# Redesigning a minibinder against a DUF5615 domain-containing protein

The target, a DUF5615 domain-containing protein from Candidatus Pacearchaeota: MKFIADENIAVSVVRFLKERGHDVKDVKEESLFGSSDKKIFGIAQKENRIVLTHDKDFLGIVKNNQSDFEGIILIRCKNQSPKNAINSLEKIFEHKIIQKIKNSIFILSEDEVTIIKK

The starting design, a 70-residue minibinder: NEEEEEDREIRREIIRLLIKLLSPLFDVVEIEHFPLSEGESDSEESEEEALETLLEIVIIAIEEEIEEAQ

Backbone model:
Amino acid sequence: MKFIADENIAVSVVRFLKERGHDVKDVKEESLFGSSDKKIFGIAQKENRIVLTHDKDFLGIVKNNQSDFEGIILIRCKNQSPKNAINSLEKIFEHKIIQKIKNSIFILSEDEVTIIKK
Amino acid sequence: NEEEEEDREIRREIIRLLIKLLSPLFDVVEIEHFPLSEGESDSEESEEEALETLLEIVIIAIEEEIEEAQ
Repeated sequence: MKFIADENIAVSVVRFLKERGHDVKDVKEESLFGSSDKKIFGIAQKENRIVLTHDKDFLGIVKNNQSDFEGIILIRCKNQSPKNAINSLEKIFEHKIIQKIKNSIFILSEDEVTIIKK
Repeated sequence: NEEEEEDREIRREIIRLLIKLLSPLFDVVEIEHFPLSEGESDSEESEEEALETLLEIVIIAIEEEIEEAQ
């Protein structure tokens, strides 16, 4: 799968995804550091990438969006621990819930995922 | 324990109302909730998290509506 990780996503989470064979564009490692949320979302749409973020401001961007997008995973673990984020991501991959991601926002916590399908 | 059952039903009703508010605000087709931990399905903790999440999304959607009205 193809992802773009916002600058707030821990390096260990990006590494976890890359080790599983995913194509991850990390904003921290690219010439994209400091880019606006709108710019990151635009790149994600153009390159068919799922946005991975902790920033709830992406909800507002999606609200105003009228075009197809690959999806957004908003990670909201109470402990903001990369380990908890990795564990939650593993669960949505194993249960095949991730198949619902296109044109959707996953709000991912330690114990549940909320899916908002546009 | 009638009071605990009433509290759970009230919480479920609030969740349903928040989902109804979100549909027109986000142009949403569907909202679904899935527990991620086996053995915690339909738990009180899962419903509390769903309520908190939905409330926060509603607040964000309202804030965006206010900004668009300016």

The site centred on the target's C-terminal strand, Glu112 to Lys117. Nearby lay a helix bearing Lys56, Leu59 and Lys63, and another helical patch around Ile97 and Lys100. The binder, made of two helices and a strand, paired its strand with the target's and laid its second helix alongside.

Nothing here was measured: the structures and the effects on binding are all predictions. Each trial altered the best design so far, called the template, and was compared with it.

## Trial 1: Glu68 to Gln

Changing Glu68 to Gln, near the end of the binder's second helix, was predicted to be neutral. The glutamate had formed a salt bridge with the target's Lys63, whereas the glutamine hydrogen-bonded to the target's Asn64. One polar contact apparently substituted for the other, so the charge seemed dispensable. The template stayed as it was.

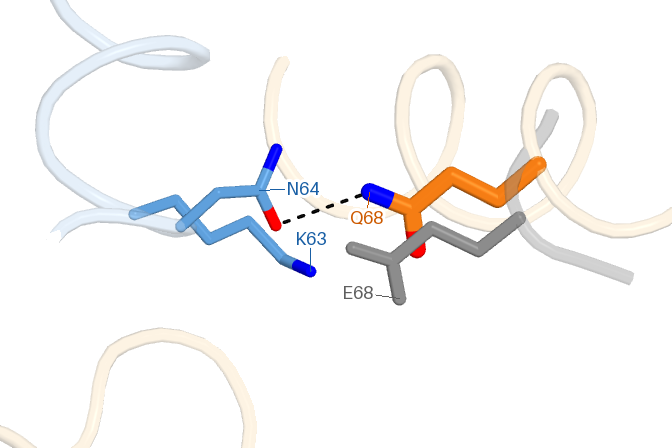
Glu68 to Gln beside Lys63 and Asn64, with the old side chain in gray, the new one in orange and the target's residues in blue. Dashes in these pictures mark polar contacts in a single prediction; the discussion ignores those that don't recur across predictions.

## Trial 2: Glu56 to Gln, Ile57 to Thr and Glu68 to Leu

Together, Glu56 to Gln, Ile57 to Thr and Glu68 to Leu reduced predicted binding, and the variant could not be placed reliably on the target. In the template's second helix, Glu56 and Glu68 had paired with the target's Arg76 and Lys63, while Ile57 rested on its Ile107 and Ile116. Removing those charges and putting a small polar residue against a hydrophobic patch could each have hurt. None of the changes was kept.

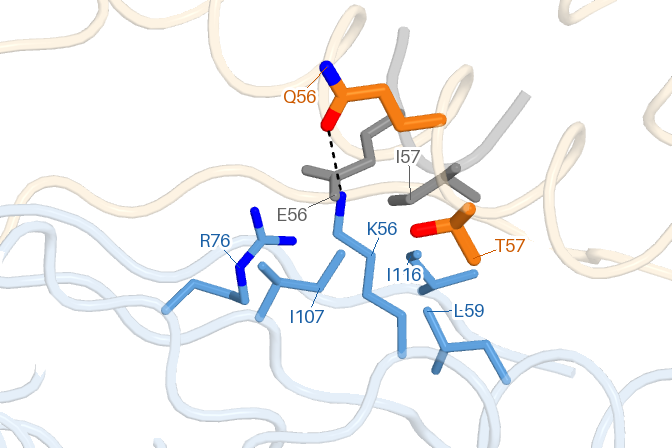
Ile57 to Thr and Glu56 to Gln, with the target's Lys56, Leu59, Arg76, Ile107 and Ile116.

## Trial 3: Glu64 to Asp

Predicted binding was essentially unchanged by Glu64 to Asp in the second helix. The glutamate had lain against the target's Gly60; the shorter aspartate made a salt bridge with its Lys63 and a hydrogen bond to its Asn64. Meanwhile the binder's Glu68 lost its own bridge to Lys63, so the lysine may simply have swapped partners. Glu64 was retained.

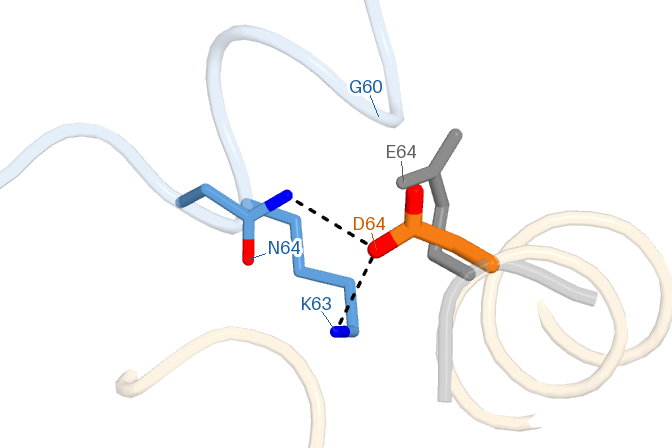
Glu64 to Asp near the target's Gly60, Lys63 and Asn64.

## Trial 4: His33 to Ser

With His33 to Ser, on the binder's strand, the design scored about level with the template. Histidine had leaned on the target's Thr114 and hydrogen-bonded to it. Serine preserved a bond to Thr114 and added one to the target's Glu112, suggesting that a small hydroxyl could stand in for the ring. The change was not adopted.

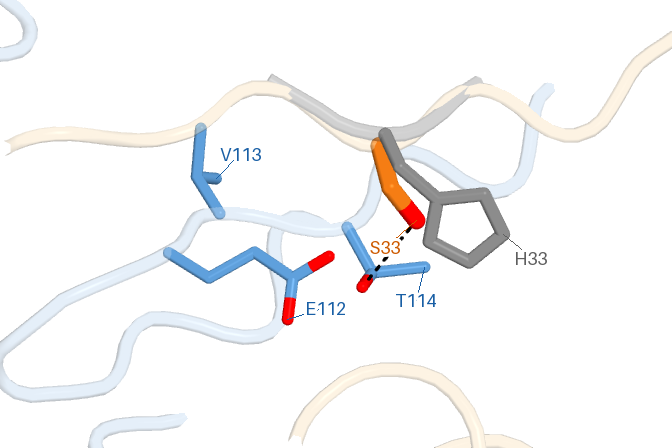
His33 to Ser opposite the target's Glu112, Val113 and Thr114.

## Trial 5: Glu32 to Asp and Thr53 to Leu

The pairing of Glu32 to Asp with Thr53 to Leu was predicted to diminish binding, and gave no dependable model of the complex. Glu32, on the binder's strand, had bonded to the backbone of the target's Ile115 and formed a salt bridge with its Lys100. Thr53, in the second helix, only grazed the target's Ile107, Glu112 and Thr114. Aspartate may have fallen short of the lysine, or leucine may have crowded the target's strand. Both were discarded.

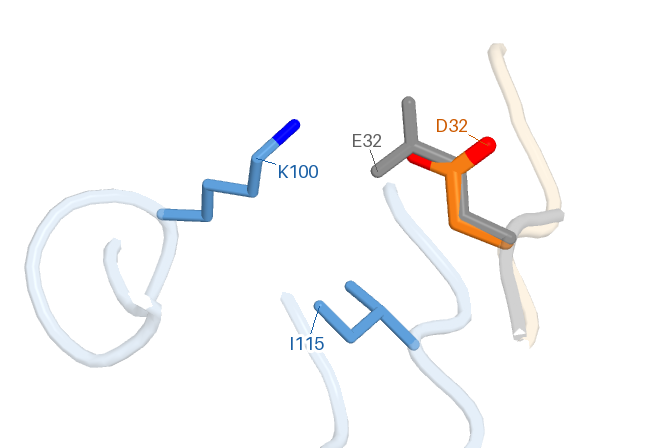
Glu32 to Asp with the target's Lys100 and Ile115.

## Trial 6: Phe26 to Leu, Leu36 to Arg and Glu40 to Val

Predicted affinity decreased with Phe26 to Leu, Leu36 to Arg and Glu40 to Val, and the binder's position became uncertain. Phe26, in the first helix, had covered the target's Leu59 and Lys63, while Glu40 in the second had no lasting contact. Leu36, in the loop after the strand, had nestled against the target's Lys91, Asp111 and Glu112. Arginine might have suited those acids but been repelled by the lysine. No single change could be blamed, and the template stood.

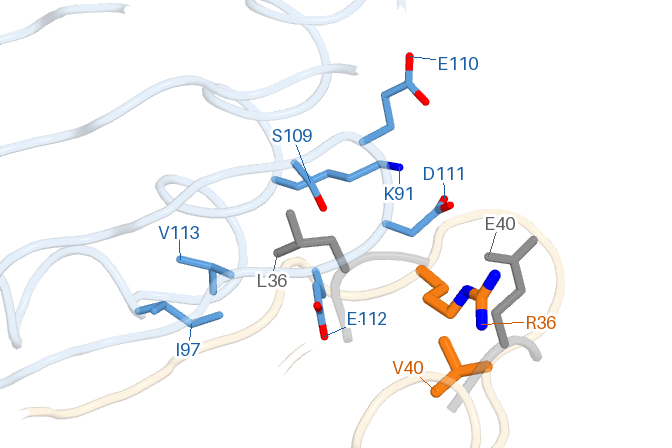
Leu36 to Arg and Glu40 to Val, with the variant laid onto the earlier design's pose, near the target's Lys91, Ile97 and Ser109 to Val113.

## Trial 7: Leu36 to Pro

On its own, Leu36 to Pro was predicted to be deleterious, with no convincing bound arrangement. Besides its side-chain packing, the leucine had made a main-chain hydrogen bond with the target's Asp111. Proline lacks an amide hydrogen and restricts the backbone, so it could have disturbed both that bond and the packing. Leu36 stayed.

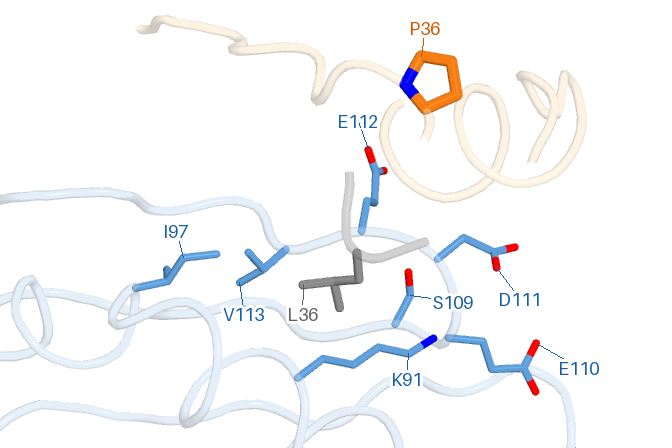
Leu36 to Pro, with the variant laid onto the earlier design's pose, near the target's Lys91, Ile97 and Ser109 to Val113.

## Trial 8: Phe26 to Met, Val29 to Glu and Phe34 to Ile

Combining Phe26 to Met, Val29 to Glu and Phe34 to Ile improved predicted binding, and this variant became the template. Met26 took over the phenylalanine's contacts with the target's Leu59 and Lys63. Glu29, on the strand, kept the backbone bond to the target's Lys117 and the contact with Lys118, bringing a negative charge to this basic tail. Ile34 no longer touched the target's Lys100 but still met Ile97, Val113 and Ile115.

Nearby, the binder's Asp27 gained a hydrogen bond to the target's Lys118, and Leu36 reached its Ile92. Charge complementarity or isoleucine's preference for strands may have helped, but the credit could not be divided.

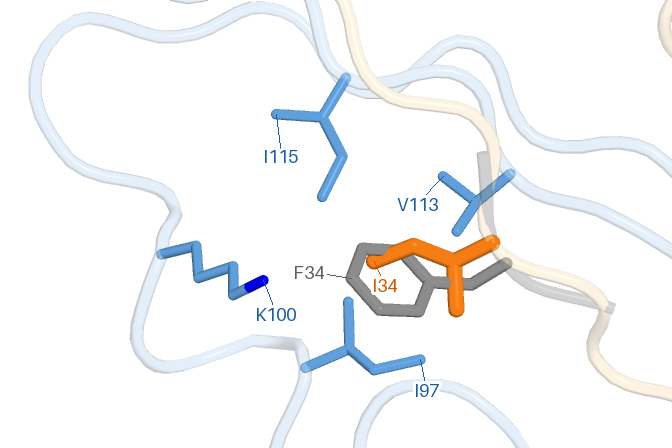
Phe34 to Ile among the target's Ile97, Lys100, Val113 and Ile115.

## Trial 9: Ile60 to Val

Ile60 to Val, in the second helix, was predicted to boost binding and was carried forward. Both side chains sat against the target's Lys56 and Leu59, and elsewhere the binder's Glu49 lost a hydrogen bond to the target's Ser109. The smaller residue perhaps let the helix settle more comfortably, but the contacts offered no clear explanation.

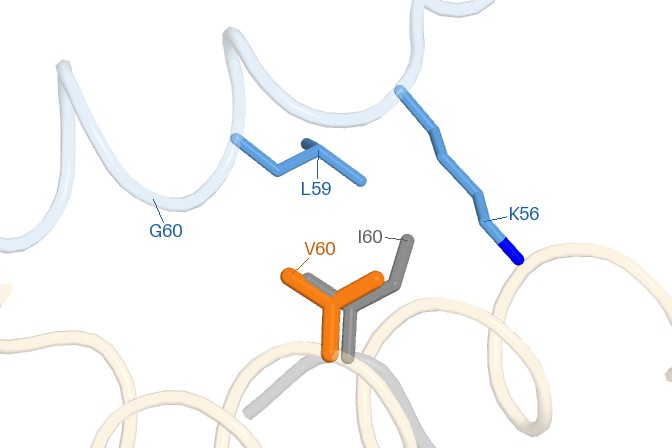
Ile60 to Val against the target's Lys56, Leu59 and Gly60.

## Trial 10: Glu30 to Pro

Predicted affinity decreased sharply with Glu30 to Pro, and no trustworthy complex emerged. Glu30 had been part of the strand pairing, bonded main chain to main chain with the target's Lys117. Proline fits poorly in a paired strand and probably distorted this end of it. The template kept its glutamate.

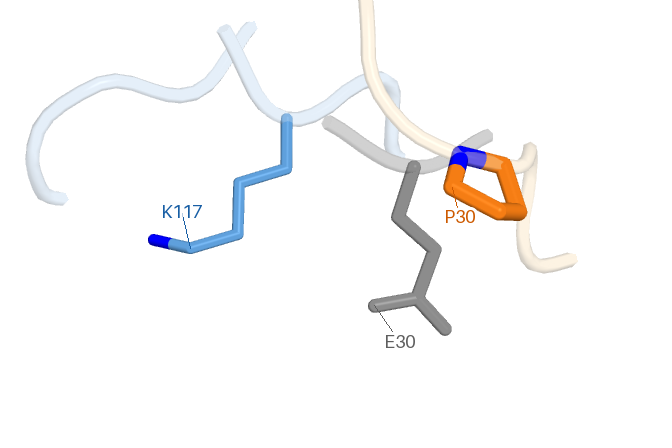
Glu30 to Pro beside the target's Lys117.

## Trial 11: Ile34 to Ala

The Ile34 to Ala variant scored below the template and was dropped. Alanine preserved the backbone bond to the target's Val113 but lost the packing against its Ile97, and the binder's Leu36 also came away from the target's Ile92. Strand pairing alone thus seemed insufficient here without a sizeable hydrophobic side chain.

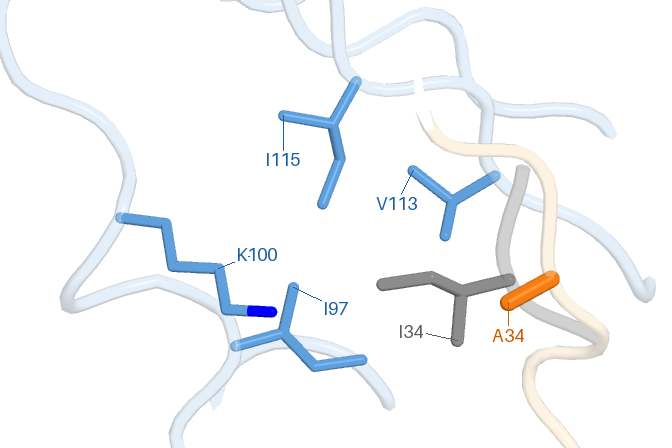
Ile34 to Ala facing the target's Ile97, Lys100, Val113 and Ile115.

## Trial 12: Ser23 to Ile

Ser23 to Ile, in the first helix, was predicted to be beneficial and entered the template. Neither residue had a persistent contact with the target. Elsewhere, the binder's Ile57 gained contact with the target's Leu59 as Met26 lost it, and Glu49 recovered its bond to the target's Ser109. Any effect was presumably indirect, perhaps through packing within the binder.

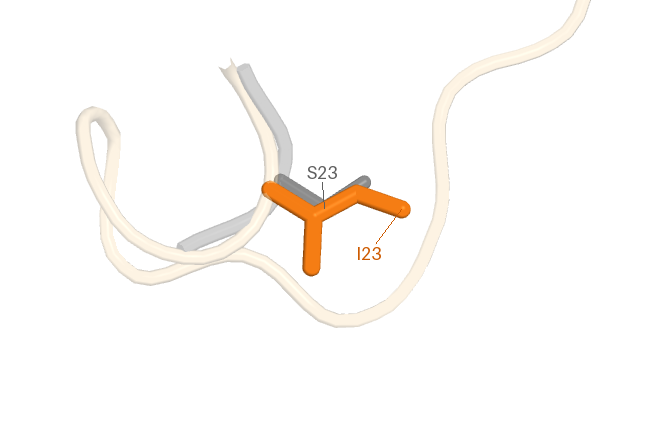
Ser23 to Ile, with no target residue close enough to be drawn.

## Trial 13: Ile31 to Leu

Ile31 to Leu was predicted to diminish binding greatly, leaving the binder without a well-defined placement. The isoleucine, midway along the binder's strand, had rested on the target's Ile116. Leucine is just as large and similarly hydrophobic, but branches one carbon further out and favors strands less, so shape seemed to matter. Ile31 was retained.

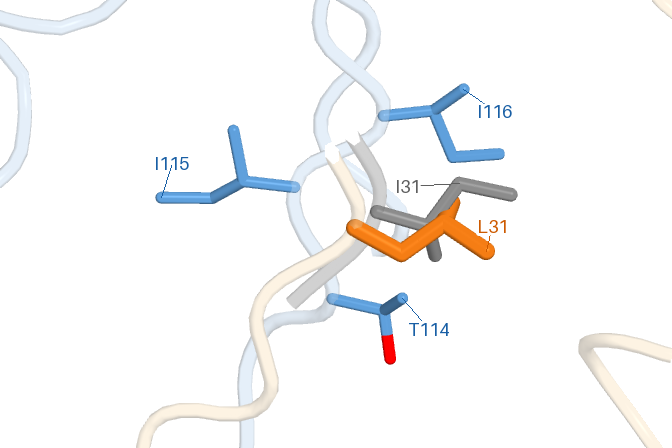
Ile31 to Leu opposite the target's Thr114, Ile115 and Ile116.

## Trial 14: Ile31 to Tyr and Ser46 to Asn

With Ile31 to Tyr and Ser46 to Asn, the design scored far below the template and again could not be positioned reliably. Tyrosine put a bulky ring where isoleucine had met the target's Ile116, whereas Ser46, in the second helix, had only brushed its Asp111 and Glu112. The preceding trial made position 31 the likelier cause, without clearing the asparagine. Neither change was kept.

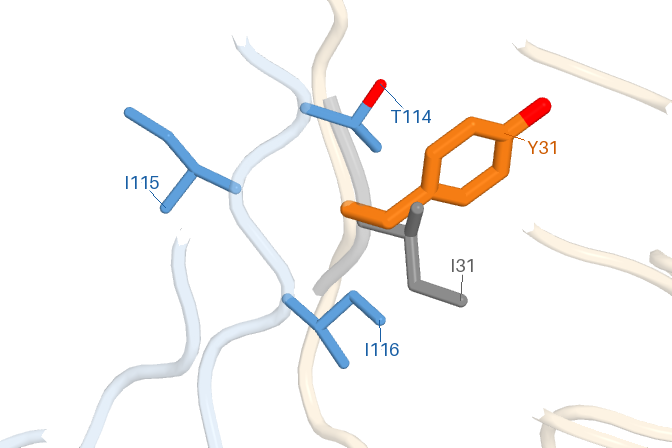
Ile31 to Tyr alongside the target's Thr114, Ile115 and Ile116.

## Trial 15: Ile34 to His

Predicted binding was strongly reduced by Ile34 to His, and the model gave no credible complex. Isoleucine had leaned on the target's Ile97 while bonding to the backbone of Val113. Since phenylalanine had been accommodated here, the trouble was probably histidine's polarity in a hydrophobic spot more than its ring. The template was unchanged.

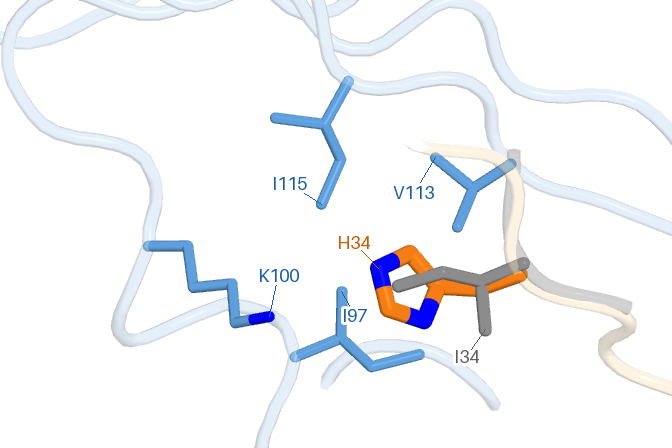
Ile34 to His among the target's Ile97, Lys100, Val113 and Ile115.

## Trial 16: Val28 to Ala and Glu67 to Arg

Predicted affinity increased with Val28 to Ala and Glu67 to Arg, and both joined the template. Val28, in the loop before the strand, had pressed on the target's Ile116 and Lys118, which alanine only skimmed. Position 67, in the second helix, had no stable target contact before or after.

The binder's Met26 now reached the target's Ile116, Ile34 touched its Lys100, and Glu56 formed a salt bridge with its Lys56, although Asp27 lost one with Lys118. Alanine may have made room for the methionine, and arginine may have steadied a very acidic helix, but neither was tested alone.

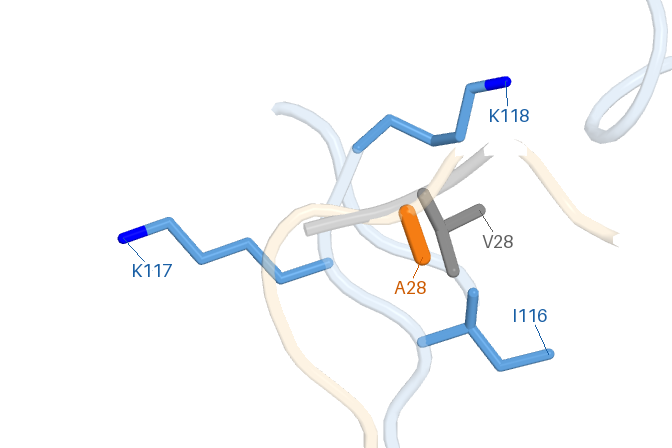
Val28 to Ala near the target's Ile116, Lys117 and Lys118.

## Trial 17: Glu49 to Ser

Glu49 to Ser, in the second helix, was predicted to be highly deleterious and was not kept. The glutamate had sat close to the like charges of the target's Glu110 and Asp111, yet it hydrogen-bonded to Ser109 and to the backbone of Asp111. Serine bonded to the target's Glu112 instead, and the binder's Glu32 and Ile34 lost their packing on the target's Ile115 and Lys100. The long side chain's hold on this loop evidently outweighed any repulsion.

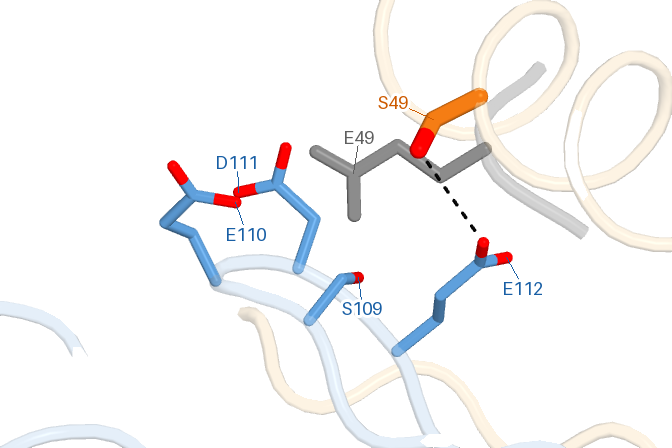
Glu49 to Ser by the target's Ser109, Glu110, Asp111 and Glu112.

## Trial 18: Ile31 to Val and Ser37 to Val

Making both Ile31 to Val and Ser37 to Val reduced predicted binding, so the template stood. Val31 still touched the target's Ile116, consistent with a preference for side chains that branch at the beta carbon. In the loop, Val37 lay against the target's Asp111 but could not replace the serine's hydrogen bond to it. Either that loss or the smaller residue at 31 could have been responsible.

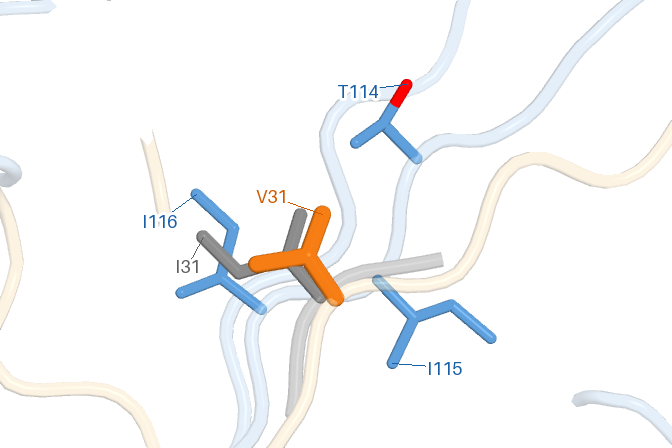
Ile31 to Val opposite the target's Thr114, Ile115 and Ile116.

## Trial 19: Glu68 to Asp

Glu68 to Asp scored well below the template, a large predicted loss, and was set aside. By now the glutamate hydrogen-bonded to the target's Asn64, whereas aspartate made only glancing contact with Lys63 and Asn64. Further off, the binder's Glu32 and Ile34 lost their packing on the target's Ile115 and Lys100. Since glutamine had been neutral in an earlier template, reach probably mattered more than charge, though the local contacts hardly explained so large a drop.

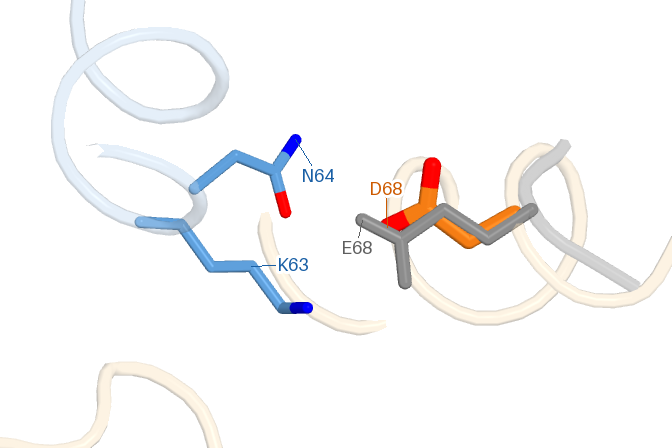
Glu68 to Asp beside the target's Lys63 and Asn64.

## The resulting design

The best design overall came from trial 16: NEEEEEDREIRREIIRLLIKLLIPLMDAEEIEHIPLSEGESDSEESEEEALETLLEIVIVAIEEEIREAQ

It carried Ser23 to Ile, Phe26 to Met, Val28 to Ala, Val29 to Glu, Phe34 to Ile, Ile60 to Val and Glu67 to Arg. Its predicted binding was greatly improved over the start, and its interface was modelled with confidence.

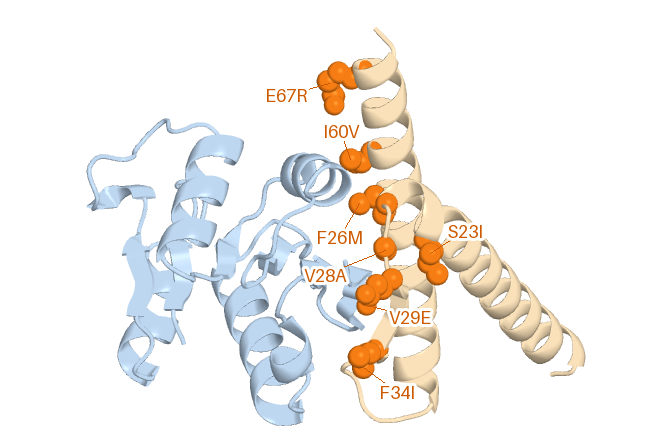
The whole final complex, with the target in pale blue, the binder in pale orange and the side chains that differ from the start as orange spheres.

## What this target wants from a binder

The predictions favored an unbroken strand pairing, with the backbone of binder residues 29, 30, 32, 34 and 36 bonded along the target from Lys117 to Asp111. They favored isoleucine at 31 against the target's Ile116, a substantial hydrophobic residue at 34 against Ile97, and leucine at 36 near Lys91 and Ile92. In the best model, the binder's Met26, Ile57 and Val60 extended the hydrophobic packing over the target's Leu59, Ile107 and Ile116.

Around this core, the predictions favored long polar side chains: Glu49 at the target's Ser109 and Asp111, and glutamate, or possibly glutamine, at 68 to reach its Asn64. The binder's Glu29, Glu32, Glu56 and Glu65 complemented target lysines, though their individual worth was not isolated. Positions 33 and 64 tolerated the smaller polar residues tried.

The changes to avoid, by these predictions, were proline at 30 or 36, leucine and probably other replacements at 31, alanine or histidine at 34, and shortening the side chain at 49 or 68.